Researcher: The target is a carboxypeptidase regulatory-like domain-containing protein from Gimesia, possibly just one domain of it: MMKSIIYFLAMGALLLTGCGSGAEKLPELSDATGTILLDGKPLAGAQVSFEPQITNSVKAKASFGSTDEQGKFKLRYNATTDGVIPGKQIVRVSKLSGTNEEPGEEILPDKYNTQSTLTAEVTKEGPNDFTFDLKSK

The starting minibinder is: EKKIKLKIKLDDIPEQSLGPIFFGVPTKDDPELFAIRFKRNKKGKIKVFKLELFKNGKKIKKPSYSTKQDGEYLIIDVYIKE

Where does it sit?

Modeller: Binder strand 1 runs along the target's N-terminal segment, around Y7 to L9. Strands 2 to 4 cover a face that includes target F64, R92, S94, L96, P103 and T114. All structures and effects on binding here are computed predictions, not measurements. Each trial mutates the baseline, the best binder so far.

Researcher: What do K2R and G24T do in the first trial?

Modeller: The design ranks higher and becomes the baseline. On strand 2, G24 only grazes target E51, whereas threonine offers a hydroxyl and hydrogen-bonds to it. Position 2 stays marginal, so T24 is the likelier contributor, though neither mutation is tested alone.

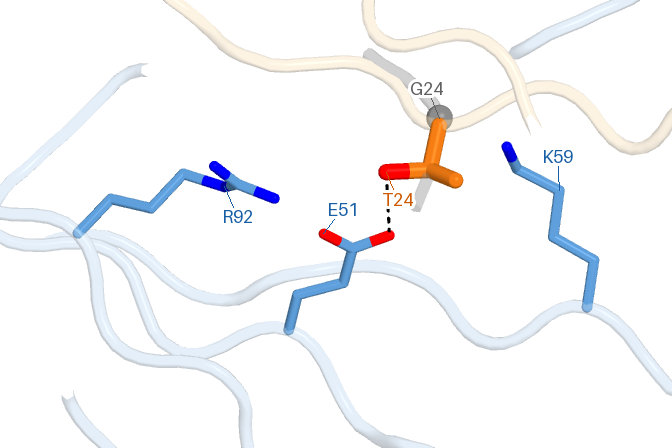
G24T near target E51, K59 and R92, with the old residue gray, the new one orange and the target's residues blue. Each close-up shows one of several predicted models, with close polar atoms joined by dashes; the discussion ignores those that don't recur across predictions.

Researcher: And R37E with F54M?

Modeller: That ranks far lower, with no reliable pose. R37 on strand 3 had rested on target L96, and F54 on strand 4 against target T114. Glutamate may be repelled by nearby target E105 and E106, and losing the aromatic ring could also matter.

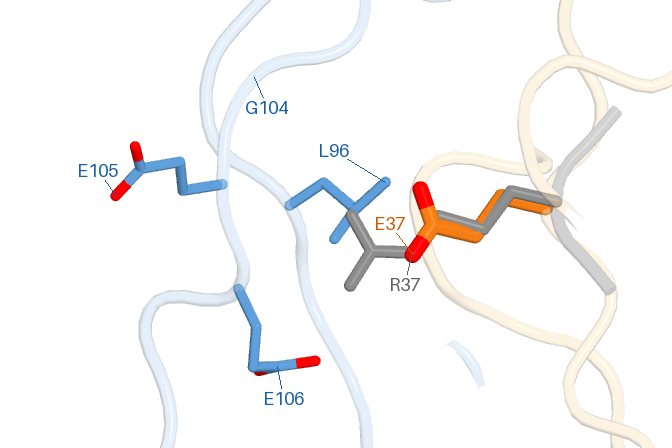
R37E beside target L96, G104, E105 and E106.

Researcher: How about E1Y, L18T, R37W and F38M?

Modeller: The ranking hardly moves, so the baseline stays. W37 still lies against target L96, suggesting that a large nonpolar surface can serve there. T18 keeps leucine's backbone pairing with target L96 and trades packing on S66 for a hydrogen bond to the G45 backbone. Positions 1 and 38 make little contact either way.

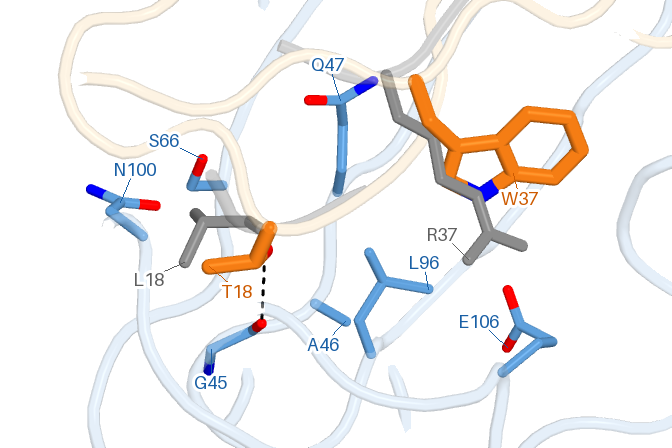
L18T and R37W among target G45, Q47, S66, L96 and N100.

Researcher: What about R2M and I21K?

Modeller: Predicted binding is worse, and the placement is uncertain. R2 only brushed the target, but I21 on strand 2 sat against target M11 and F64. A charge probably suits that greasy patch poorly.

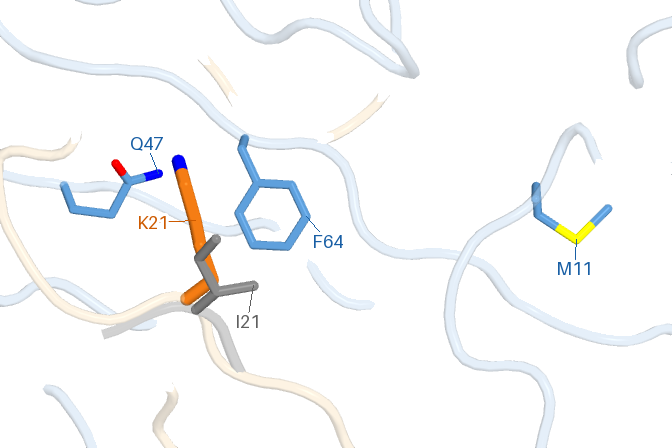
I21K beside target M11, Q47 and F64.

Researcher: What happens with I8A and L33W?

Modeller: They rank much lower, and no dependable pose emerges. L33 on strand 3 had fitted against target R92 and T114, where tryptophan may be too bulky. I8 scarcely met the target, though alanine could weaken the binder's own packing.

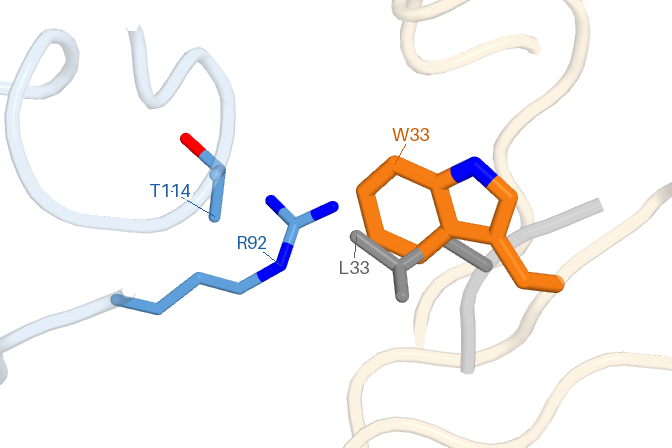
L33W beside target R92 and T114.

Researcher: And T24E with G57K?

Modeller: The pair is predicted to bind far worse, without a trustworthy pose. Glutamate replaces the hydroxyl that bonded to target E51, presumably setting acid against acid. G57's backbone had bonded to target Q115, and lysine may not suit that loop's shape.

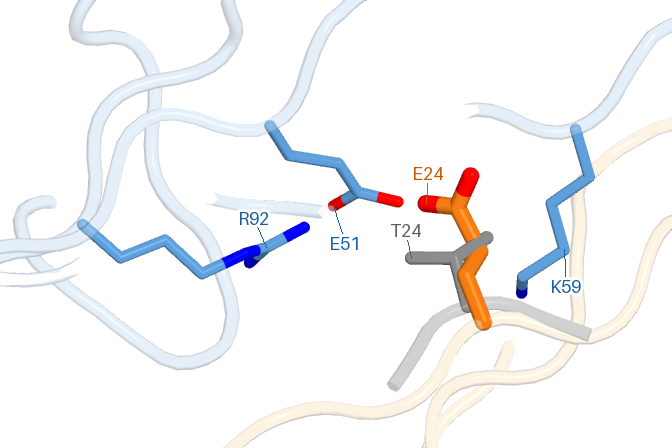
T24E, laid onto the earlier design's pose, near target E51, K59 and R92.

Researcher: How do L18V and F22W fare?

Modeller: They rank higher, and both are carried forward. On strand 2, F22 lay against target R92, N113 and T114, while the broader W22 covers S49, R92 and S94, plausibly a good match for arginine's flat end. V18 gives up contacts with target S66 and L96 for N100, and binder S17 gains a hydrogen bond to target Q47. The credit can't be divided.

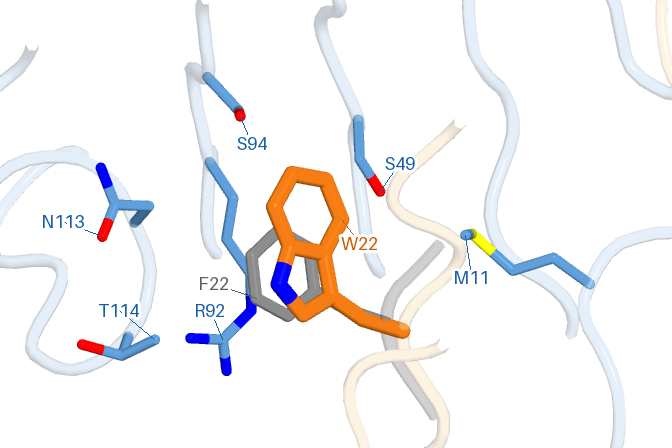
F22W among target S49, R92, S94, N113 and T114.

Researcher: Next, R2W and F23S?

Modeller: The ranking drops sharply and the pose shifts. Neither old residue held a steady target contact, while W2 reaches target K3 and I5, and S23 meets target L9. Those contacts don't explain the drop, although F23 may support the binder's fold.

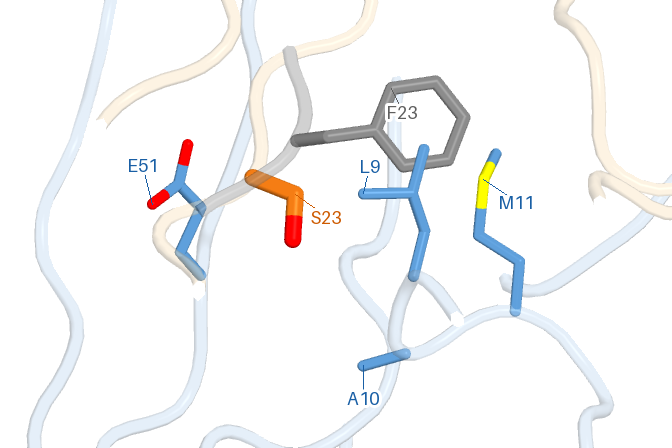
F23S near target L9, A10, M11 and E51.

Researcher: What about the loop mutations D12P and S17N?

Modeller: Predicted binding is much worse, in a shifted pose. D12 had touched target N78 and bonded to the A79 backbone, whereas proline holds no steady contact. N17 rests on target M11 instead of bonding to Q47. Losing these polar links probably loosens the loop.

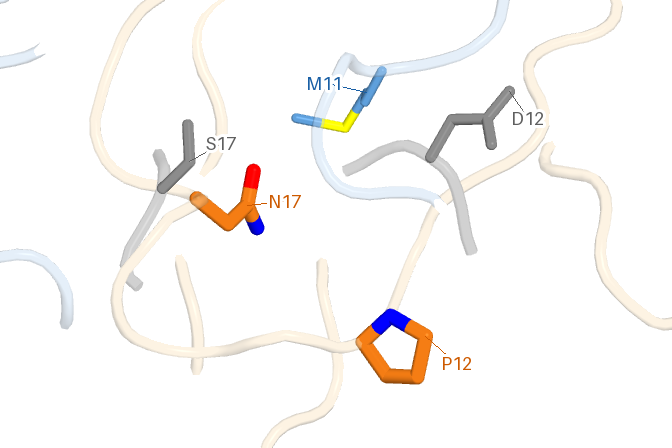
D12P and S17N near target M11, with the old binder laid onto the new pose.

Researcher: And K3L with P20I?

Modeller: This ranks higher and is the new baseline, with the pose shifted. Binder K3 had no stable contact, but L3 pairs backbone to backbone with target I6. P20 had rested on target S94, while I20 packs against Q47 and bonds to it through its backbone. Replacing proline frees a backbone NH, so either mutation may help strand hydrogen bonding.

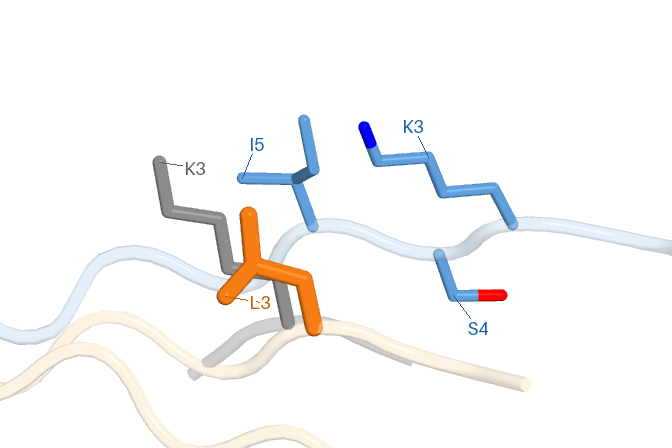
Binder K3L alongside target K3, S4 and I5.

Researcher: What do E15K and W22I do?

Modeller: They rank far lower, and the binder moves. E15 in the loop had formed a salt bridge with target R76 and touched A79. Lysine loses both, as might be expected near an arginine. I22 still meets target R92 and N113, but offers less surface than tryptophan.

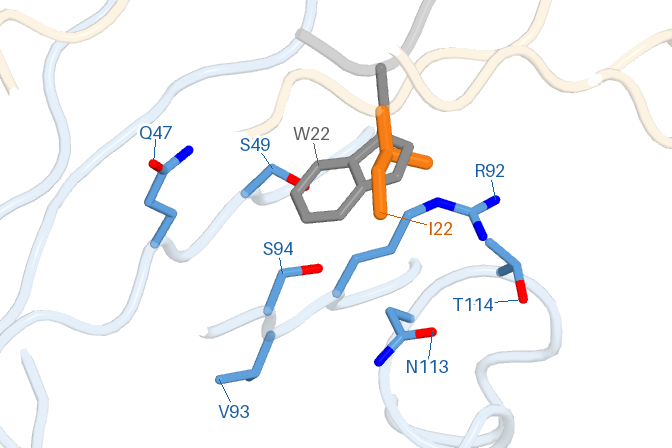
W22I among target Q47, S49, R92, S94 and N113.

Researcher: How about L3M and L33Q?

Modeller: The design is predicted to bind far worse. M3 loses the backbone pairing with target I6, and polar Q33 only skims target R92 and T114. With the L33W trial, this suggests that position 33 prefers a medium-sized hydrophobe, though both results involve a second mutation.

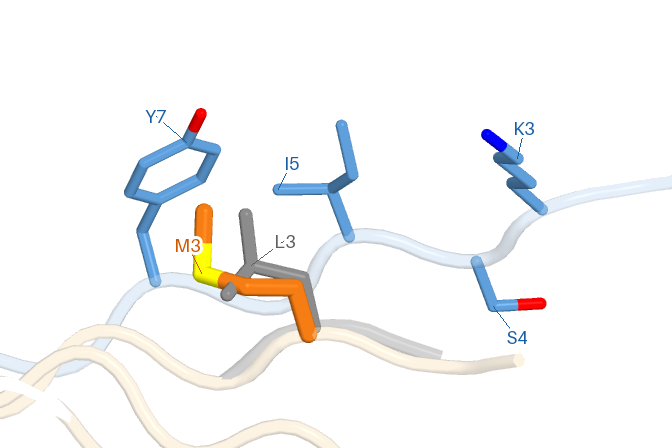
L3M beside target K3, S4, I5 and Y7.

Researcher: And L3F with I8V?

Modeller: They rank about level, leaving the baseline in place. F3 keeps the pairing with target I6, extends it to S4 and leans on I5. Position 8 has no steady contact with either side chain. Extra contacts evidently needn't raise the ranking.

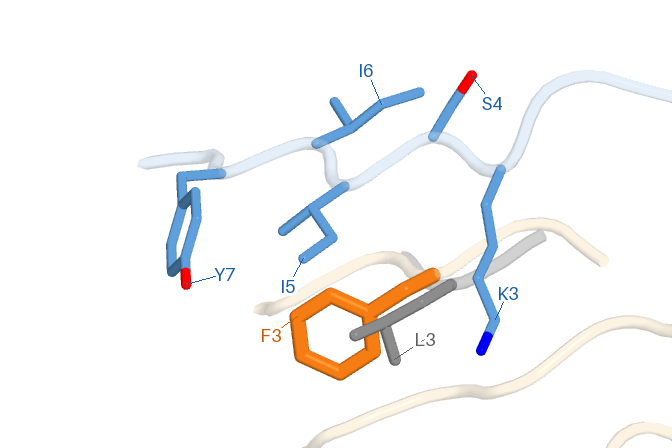
L3F along target K3 to Y7.

Researcher: What comes of D12Y and F49N?

Modeller: The ranking falls a long way. Y12 touches target M11 and K61 but cannot keep aspartate's salt bridge to K61. On strand 4, F49 had covered target P103, which the small, polar asparagine hardly reaches. Either loss could be responsible.

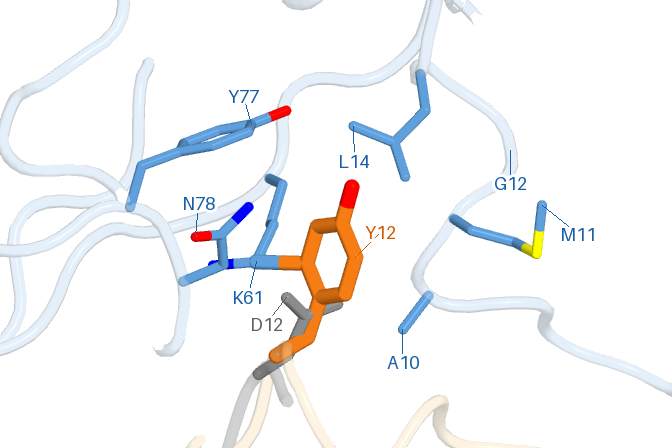
D12Y near target A10, M11, K61, Y77 and N78.

Researcher: What about E15V and K39A?

Modeller: They rank lower, with a shift in pose. Valine gives up the salt bridge to target R76, and alanine on strand 3 loses lysine's packing on target P103. Both replacements tried at 15 remove the acid, which is consistent with that charge being useful.

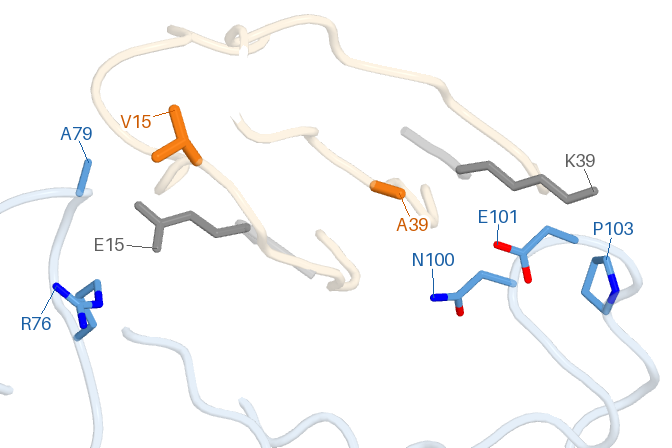
K39A and E15V with target R76, A79, N100, E101 and P103.

Researcher: And R37K with Y73F?

Modeller: Predicted binding is worse. In this baseline, R37 also hydrogen-bonds to target S94 and forms a salt bridge with E106, and lysine keeps only the L96 packing. Position 73 has no steady target contact, so those lost bonds are the likelier cause. Tryptophan was tolerated earlier, but in a baseline that lacked them.

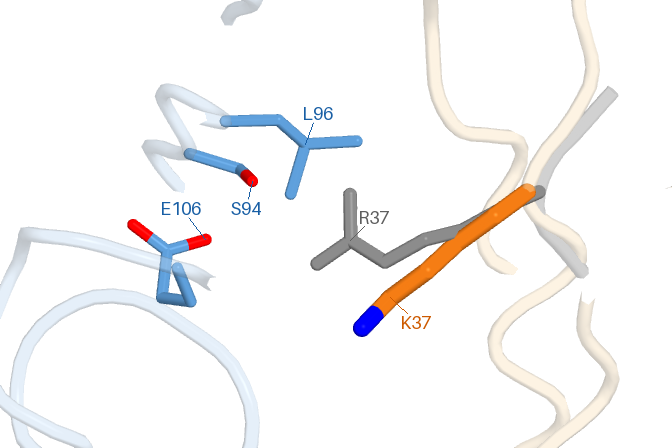
R37K beside target S94, L96 and E106.

Researcher: How do K5N and Q16D fare?

Modeller: They rank much lower, and the pose changes. K5 on strand 1 had lain against target Y7, which the shorter asparagine only brushes. D16 swaps glutamine's hydrogen bond to target Q47 for a backbone bond to N100. Binder D11 and D12 also lose their links to target A79 and K61, so the disturbance seems to spread along the loop.

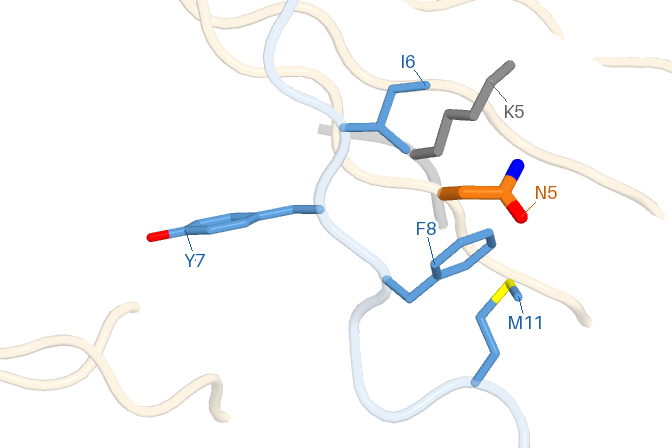
K5N near target I6, Y7, F8 and M11.

Researcher: What about E1G, V25T, P63I and E82N?

Modeller: Together they rank higher and are kept. In the loop after strand 2, V25 touched target F8, while T25 meets Y7. Binder L6 also gains target Y7, and binder Q16 bonds to target S66. Position 1 remains marginal, and 63 and 82 have no steady target contact, so the contacts single out no cause.

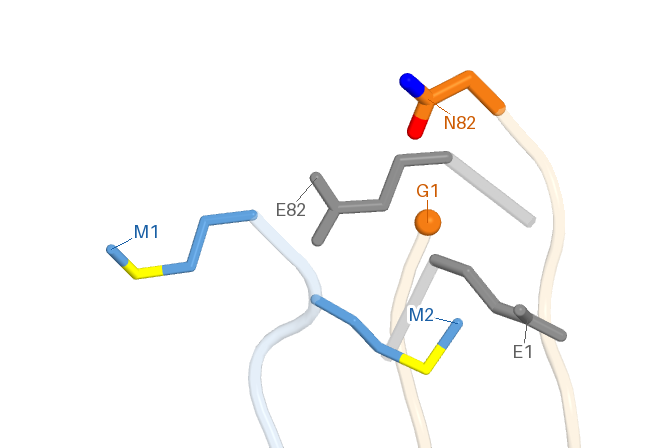
E1G and E82N, with target M1 and M2 drawn.

Researcher: Which design is best overall?

Modeller: That one, which ranks far above the start and has a confidently predicted interface. It carries E1G, K2R, K3L, L18V, P20I, F22W, G24T, V25T, P63I and E82N: GRLIKLKIKLDDIPEQSVGIIWFTTPTKDDPELFAIRFKRNKKGKIKVFKLELFKNGKKIKKISYSTKQDGEYLIIDVYIKN

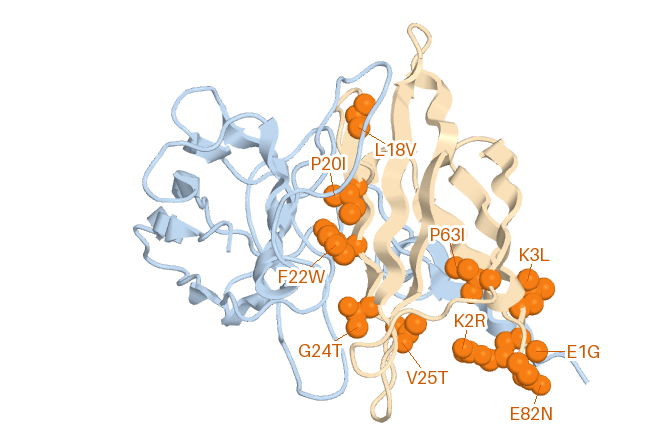
The final complex, target pale blue and binder pale orange, with side chains that differ from the start as orange spheres.

Researcher: So what does this target want from a binder?

Modeller: The predictions favor an edge strand, binder positions 3 to 7, pairing with the target's N-terminal backbone. On the main face they favor a large aromatic at 22 and leucine at 33 against target R92 and T114, isoleucine at 20 by target Q47, and phenylalanine at 49 over target L96 and P103.

Around these, they favor complementary polar groups: a hydroxyl at 24 for target E51, aspartate at 12 for target K61, arginine at 37 for target S94 and E106, and probably an acid at 15 near target R76.

They disfavor acids at 24 or 37, lysine at 15 or 21, bulky or polar residues at 33, and small polar ones at 23 or 49. Because every trial combines mutations, each of these preferences remains an inference.